Reading a nanobody interface with the restriction-modification control element Bcll

The target is the restriction-modification system control element Bcll from Pseudomonadota, possibly just one domain of it, and the binder is a 124-residue nanobody.

Target sequence: MKEAQSTESIPEIRLRFAQNLRTLRRLKNISQEELAFSAGISRVYLSDVERGNRAVTIDVMGKLAVGLDVDLVVLLDKNPLQHLA

Starting nanobody: QVQLQESGGGLVQAGGSLRLSCAASGRFVSRMNIGWFRQAPGKEREFVATVYAIRGTTVYADFVKGRFTLSRDNAKNMVYLQMNSLKPEDTAVYYCGAIRLFKDPYDPEEYDYWGQGTQVTVSS

Co-folded model of the target and the binder:
């Protein structure tokens, strides 16, 4: 169970995932509600993920990648937009 | 809530064709995979074909190969199953179902929504 690391800072990888997720979702014109529906999570939960406020499981990350039609590696990449060309 | 309604069933002679339609309505239904299953009397519901919401990829049961074609029109929220070269063993009630993207589309127990079904009868 892991919720404690946020007192100092949000881990870089969590921020990267959150930012990539939001960026790709917006570029594909998918609302938070649409993506949350596709991934089987609530919109509120997805909002928390996109703000870096959730330490998500690999299963949730996978469902979000499916909902965006990208490989999960794209959501973890420092340069995610290069995969859209 | 998602609602599904099948149509286009009926009686046809062996070797004939039918086109089944699945009208889908509801919020976010365009982001669901839509599948067709069939059920003959005394048998379990059997996978026929699925069209994926993303990219429109289609998959078919082995017994259908070459005879049925599945297509999807997201603008109208319609899915069509064109059935050619029909055989008496294709006689069944055909159901369309909707399933979320991460679930197994071959497994009828994974489907979130079902239509009421449409009867297809193929006479010899």

Residues are numbered sequentially along each chain, not by an antibody scheme. All structures and outcomes here are computed predictions, and none has been measured in an experiment.

The starting design sits on a largely helical patch of the target. In the binder's CDR1, R27 forms a salt bridge with target E33, F28 lies across target E33, E34 and F37, and M32 also touches F37. Binder R31 rests against target I30 and E34 and hydrogen-bonds to S38 and the backbone of G67. In CDR2, I54 touches target D69 and R55 forms a salt bridge with it. In CDR3, R100 leans on target F37, while F102 covers target A39, G40 and K63. Each mutant is made from, and compared with, the best design so far, called the working design.

1. Consider F102D, which is predicted to worsen binding. The CDR3 phenylalanine lies against target A39, G40 and K63, and with aspartate the model cannot place the binder reliably. An acid near a lysine may look attractive, but this site probably needs a broad nonpolar surface, which a short, charged side chain cannot supply. F102 stays.

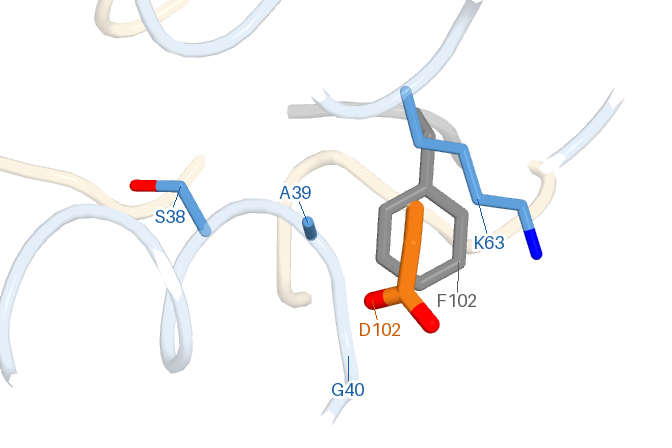
F102D near target S38, A39, G40 and K63, with the old side chain in gray, the new one in orange and target residues in blue. Throughout, dashed lines are the polar contacts of just the one model drawn; the description keeps to bonds found in a majority of the models.

2. Following F102I, the target is expected to be bound less well than by the working design. Isoleucine keeps the position nonpolar, yet the contacts with target A39, G40 and K63 again give way to an uncertain pose. Hydrophobicity alone seems insufficient: a branched side chain lacks the reach and flat face of the phenyl ring. F102 is retained.

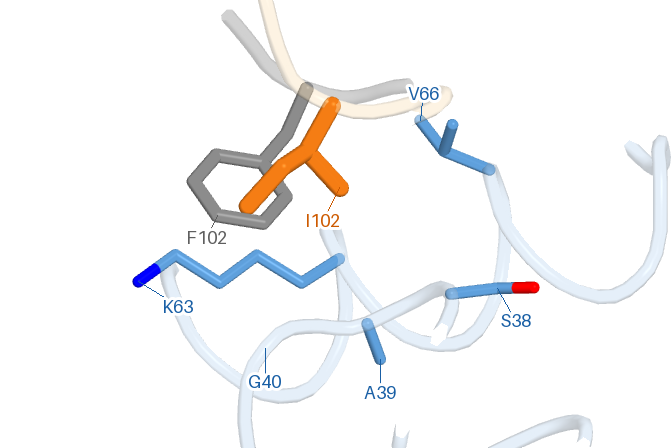
F102I beside target S38, A39, G40, K63 and V66.

3. The model suggests that I34M together with Y52R leaves affinity for the target higher than before. Neither binder position, 34 in CDR1 or 52 in CDR2, touches the target consistently before or after, so contacts do not explain the gain. An effect on loop support is possible, but neither mutation can be credited separately. Both enter the working design.

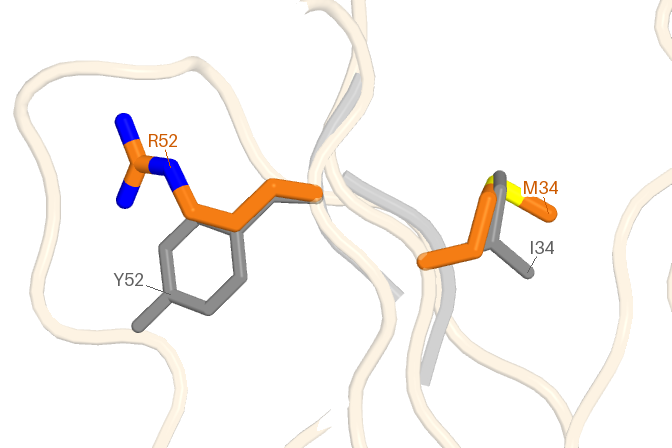
Binder mutations I34M and Y52R, with no target residue close enough to draw.

4. The predicted outcome of D112A is a more stable complex with the target. This CDR3 position stays off the target as either residue, but contacts appear elsewhere. Binder R31 gains a hydrogen bond to the backbone of target E34 and a contact with F37, and binder I54 reaches target G67. Removing the acid may let the loops settle differently, or reduce repulsion from an acidic patch. D112A is carried forward.

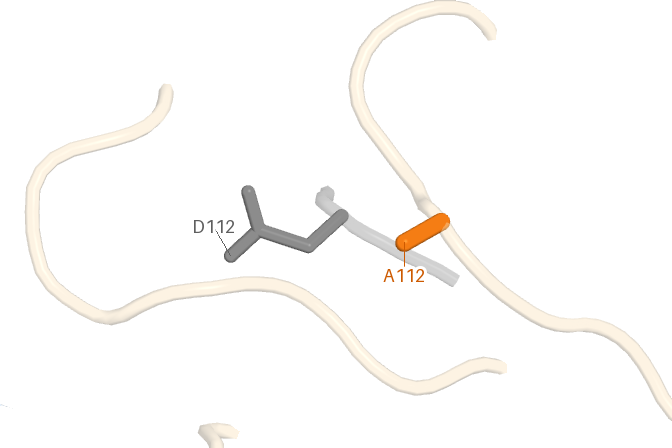
D112A, with no target residue near enough to show.

5. In the mutant carrying L101F and F102E, predicted target binding is greatly diminished. In the working design, these CDR3 neighbors touch the target side by side, L101 at S38 and F102 now at K63 and V66. The mutant has no dependable pose. Glutamate at 102 repeats the earlier exchange of a ring for an acid, but the bulkier residue at 101 could also be responsible. Both mutations are dropped.

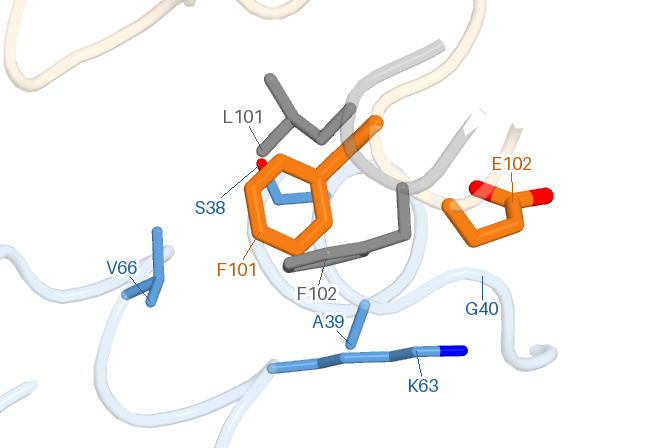
L101F and F102E alongside target S38, A39, G40, K63 and V66.

6. Relative to the working design, F28Y with L101P makes the modelled interaction much weaker. Binder Y28 still covers target E33, E34 and F37, while P101 keeps target S38 and adds V66. Around them, binder F102 trades target V66 for S38 and G40, and R31 picks up target I30 but loses its bond to the E34 backbone. Binder I54 leaves target G67. Proline may reshape CDR3, or the new hydroxyl may fit poorly; the pair cannot tell us which. Neither is kept.

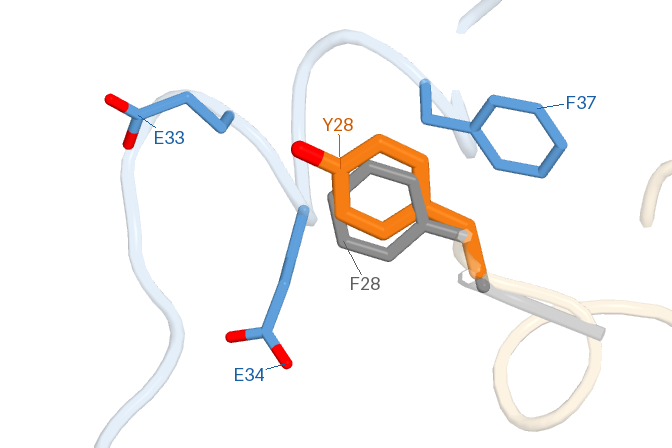
F28Y against target E33, E34 and F37.

7. Consider K103G, which the model expects to worsen binding sharply. Neither residue at this CDR3 position holds a contact with the target, but its neighbors shift: binder L101 moves from target S38 to V66, and F102 gains target G40. The binder also loses the R31 bond to the target E34 backbone and the I54 contact with G67. Glycine may loosen the loop that presents L101 and F102, and the lost positive charge may matter too. K103 stays.

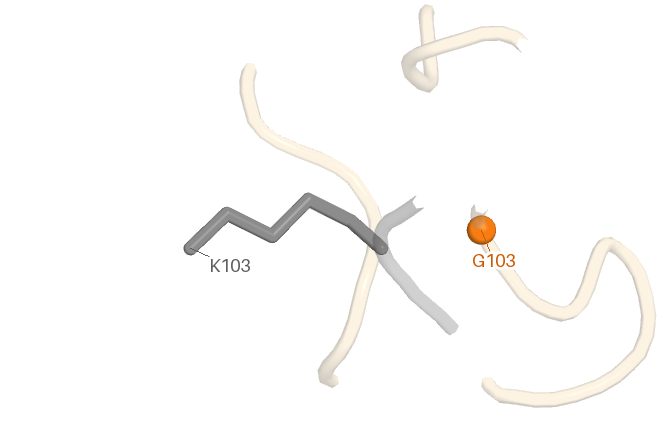
K103G, with no target residue within drawing range.

8. Following R27Y, the target is predicted to be bound far less well than by the working design. The CDR1 arginine forms a salt bridge with target E33, and with tyrosine no trustworthy pose emerges. Tyrosine can donate a hydrogen bond but offers no positive charge, so the ion pair is probably an important anchor. R27 is retained.

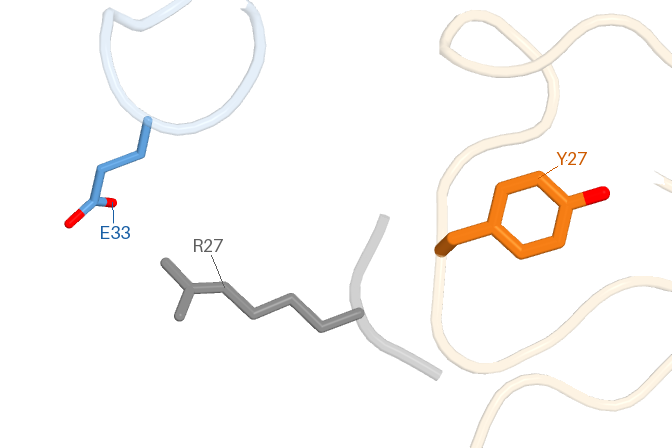
R27Y next to target E33.

9. The model suggests that M32W leaves affinity for the target about where it was. Both CDR1 side chains rest against target F37. Nearby, binder R31 exchanges its hydrogen bond to the backbone of target E34 for a salt bridge with the same residue. Position 32 apparently has room for a larger nonpolar group without profiting from it. The working design keeps M32.

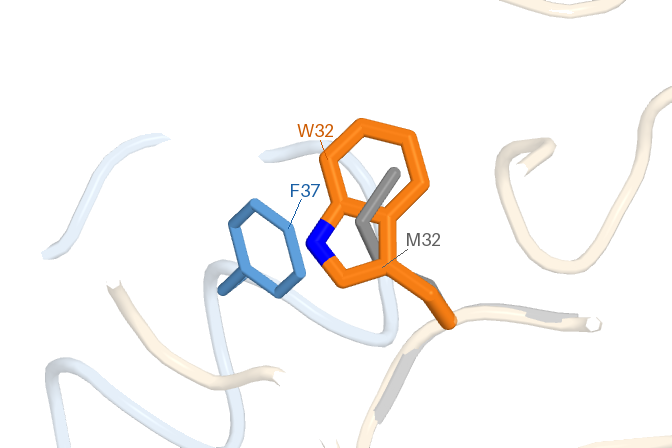
M32W beside target F37.

10. The computed outcome of F28Y with R100G is a strongly destabilized complex. In CDR1, Y28 keeps its contacts with target E33, E34 and F37 and adds a hydrogen bond to E33. In CDR3, R100 lies against target F37 and hydrogen-bonds to its backbone, and glycine does neither. Binder I54 also loses target G67. Whatever each mutation contributes, a new hydrogen bond is no guarantee of a better design. Both are set aside.

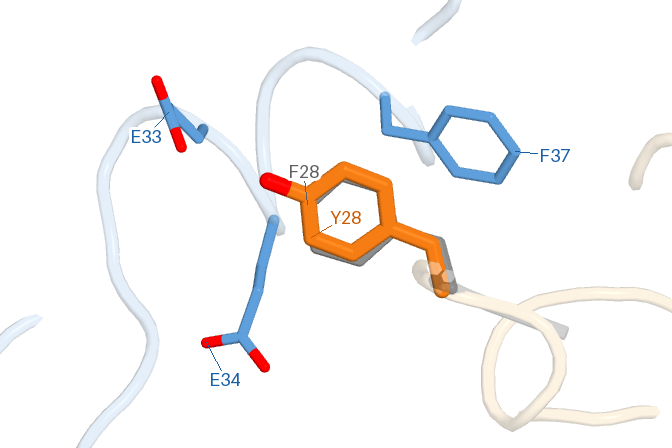
F28Y with target E33, E34 and F37 around it.

11. In mutant R100H, target binding is predicted to be diminished. Histidine still touches target F37 but loses the hydrogen bond to its backbone. Binder R31 loses target F37 and the E34 backbone bond, and I54 loses target G67, although L101 and F102 gain target V66 and G40 respectively. Arginine probably suits this site because it is long enough to lie along F37 and still donate a hydrogen bond. R100 stays.

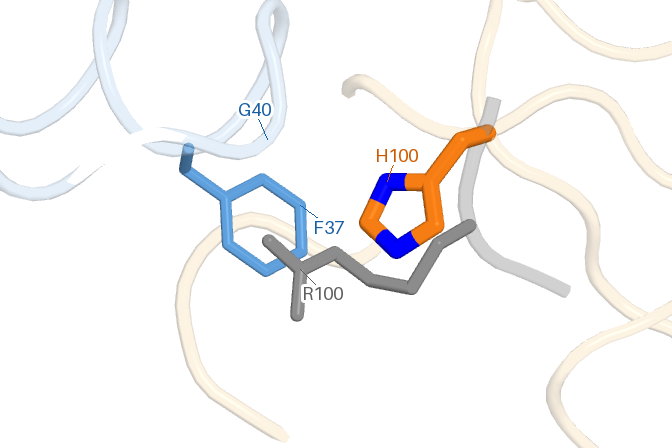
R100H near target F37 and G40.

12. Relative to the working design, R52G makes the predicted interaction stronger. This CDR2 position has no lasting contact with the target in either form. Binder R31 actually loses its contact and backbone hydrogen bond with target E34, and I54 loses target G67, so the contacts do not account for the gain. Glycine may relieve crowding or strain in the loop. The result also shows that those particular contacts are dispensable, so their loss need not explain earlier setbacks. R52G joins the working design.

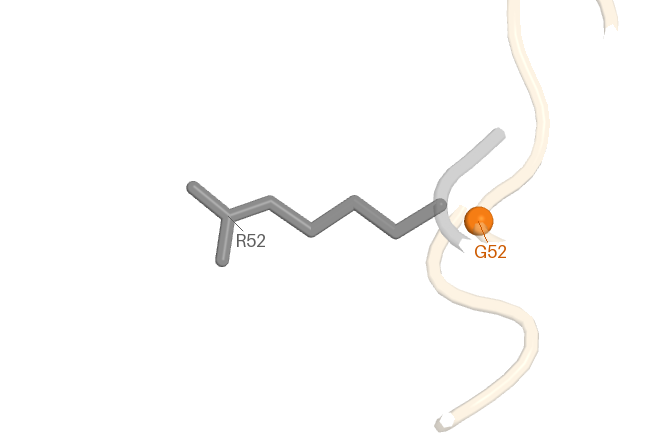
R52G, with no target residue close enough to appear.

13. Consider R55K, which is expected to leave binding essentially alone. In CDR2, lysine touches target D69 and forms a salt bridge with it, just as arginine does. A long, positively charged side chain appears to be enough here, with no special need for arginine's guanidinium group. With nothing gained, R55 remains.

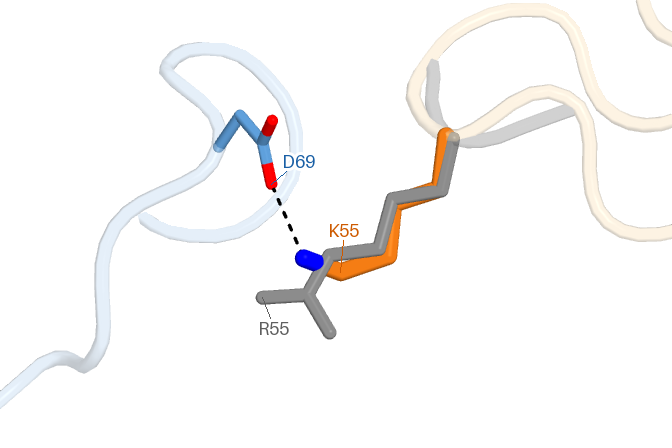
R55K beside target D69.

14. Following R31S and F102W, the model has the target bound far less well than by the working design. Binder R31 touches target F37 and hydrogen-bonds to S38 and the G67 backbone, while F102 lies against target K63 and V66. The double mutant cannot be placed with confidence. Serine is probably too short to span the arginine's partners, and tryptophan may be too large for its site, but their effects are not separated. Neither is adopted.

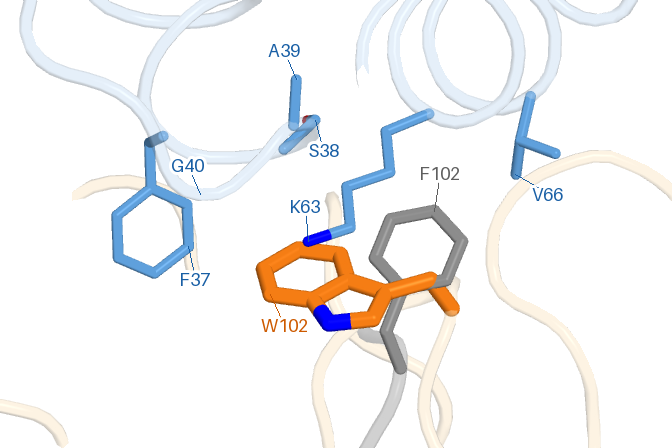
F102W among target F37, S38, A39, G40, K63 and V66.

15. The model suggests that R100G alone leaves affinity for the target lower than before. Glycine gives up both the contact with target F37 and the hydrogen bond to its backbone. Binder R31 gains target E34 and F102 gains target A39, apparently without making up the loss. The drop is smaller than when F28Y accompanied this mutation, hinting that tyrosine has its own cost, though the working design has changed in between. R100 is retained.

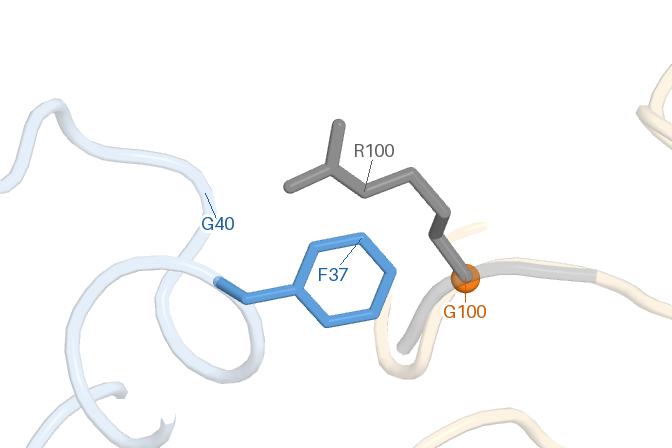
R100G near target F37 and G40.

16. The modelled outcome of R100P is a less stable complex. Proline loses the same two interactions with target F37, and no other contacts change. Histidine, glycine and proline differ widely in shape and flexibility, yet all lack the hydrogen bond to the F37 backbone. That shared loss supports the idea that arginine's long reach and donor groups are what count. R100 stays.

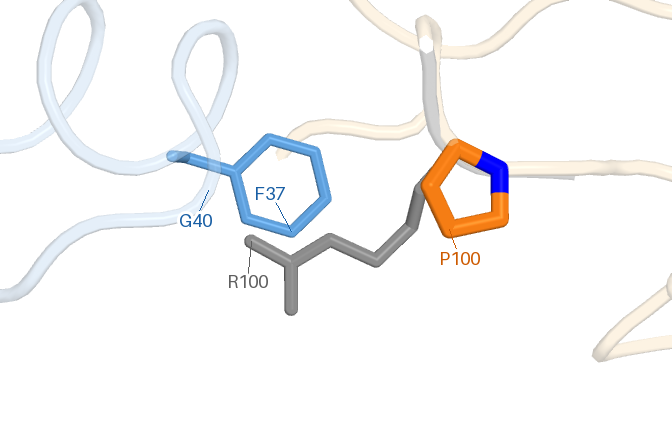
R100P alongside target F37 and G40.

17. In mutant L101R, computed target binding is greatly diminished. The CDR3 leucine rests against target S38, and with arginine the model finds no convincing pose. A long, charged side chain probably fits badly where a compact nonpolar one sits against the helix. The working design keeps L101.

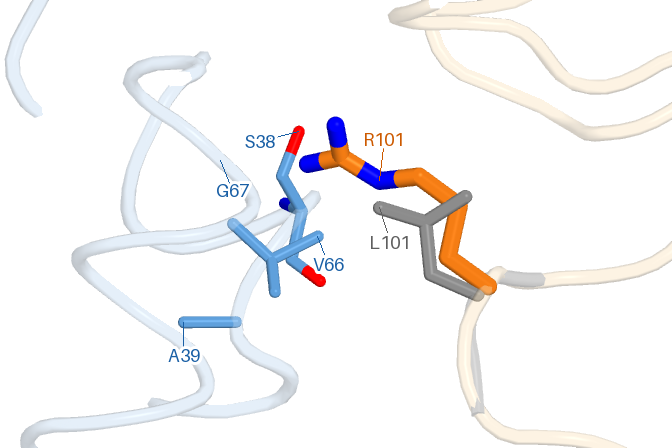
L101R laid onto the earlier design's pose, near target S38, A39, V66 and G67.

18. Relative to the working design, F28Y with R55S makes the predicted interaction much weaker. Binder Y28 once more preserves the contacts with target E33, E34 and F37. S55 loses both the contact and the salt bridge with target D69, and binder L101 slips off target S38. The missing charge is a plausible cause, given that lysine is tolerated. However, every mutant containing F28Y has fared very poorly, so the blame cannot be assigned. Both mutations are dropped.

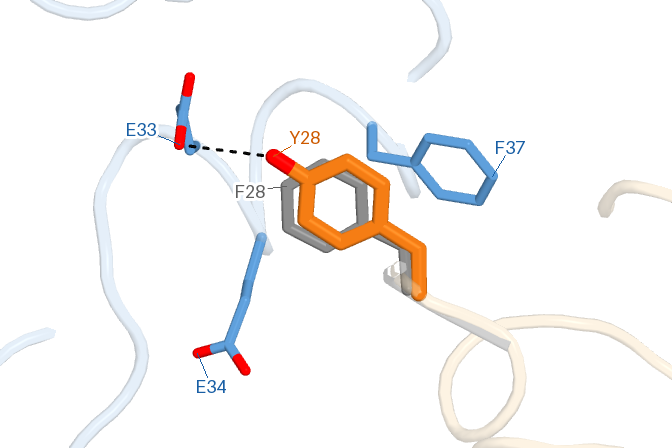
F28Y facing target E33, E34 and F37.

19. Consider F28G, which is predicted to worsen binding severely. It removes the CDR1 ring that spans target E33, E34 and F37, and the pose becomes uncertain. The ring likely covers both F37 and the nonpolar stems of the two glutamates, a surface that glycine leaves bare while also making the loop more flexible. F28 stays.

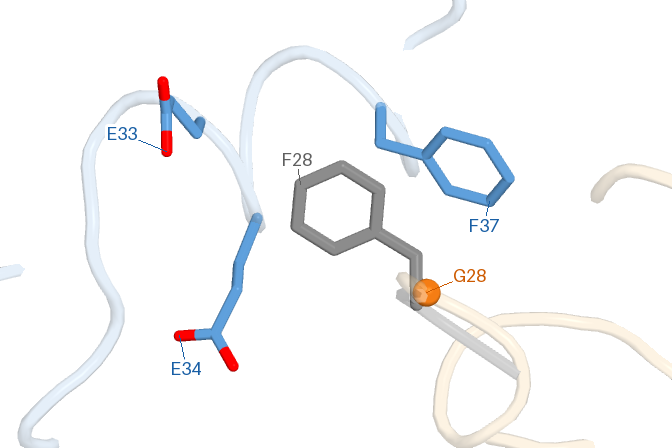
F28G laid onto the earlier design's pose, beside target E33, E34 and F37.

The best design overall is the one from mutant 12, which differs from the start by I34M, Y52G and D112A. It is predicted to bind far better than the starting design, with moderate confidence in the modelled interface.

Final nanobody: QVQLQESGGGLVQAGGSLRLSCAASGRFVSRMNMGWFRQAPGKEREFVATVGAIRGTTVYADFVKGRFTLSRDNAKNMVYLQMNSLKPEDTAVYYCGAIRLFKDPYDPEEYAYWGQGTQVTVSS

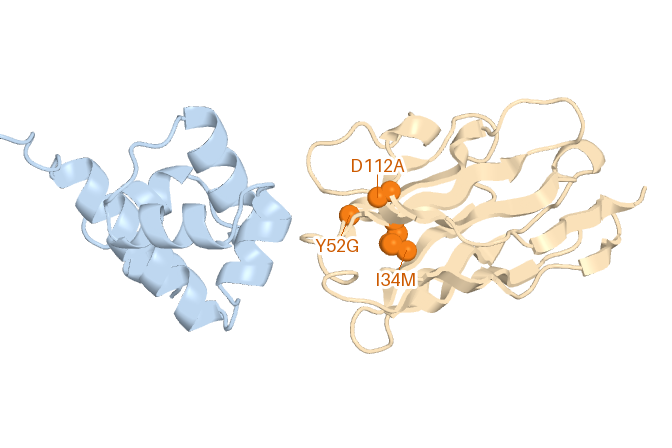
The whole final complex, with the target in pale blue, the binder in pale orange and the side chains that differ from the start as orange spheres.

What does this target want from a binder? The predictions favor nonpolar cover around target F37, with positive partners for the acids E33 and D69. In CDR1, that means arginine at 27 for target E33, phenylalanine at 28 across E33, E34 and F37, and methionine or tryptophan at 32. Binder R31 links target F37, S38 and G67, although it is never changed on its own. In CDR2, I54 touches target D69, and either arginine or lysine at 55 supplies the salt bridge. In CDR3, the predictions favor arginine at 100 for target F37 and its backbone, leucine at 101 against S38, and phenylalanine at 102 against K63 and V66.

They argue against removing the charge at binder position 27 or the ring at 28, shortening R100, placing arginine at 101, putting an acid or a branched side chain at 102, or using glycine at 103. Tyrosine at 28 is suspect, though seen only in combination. All the predicted gains come from positions that do not themselves hold the target, so the favored approach is to preserve the contacting side chains and explore the residues around them.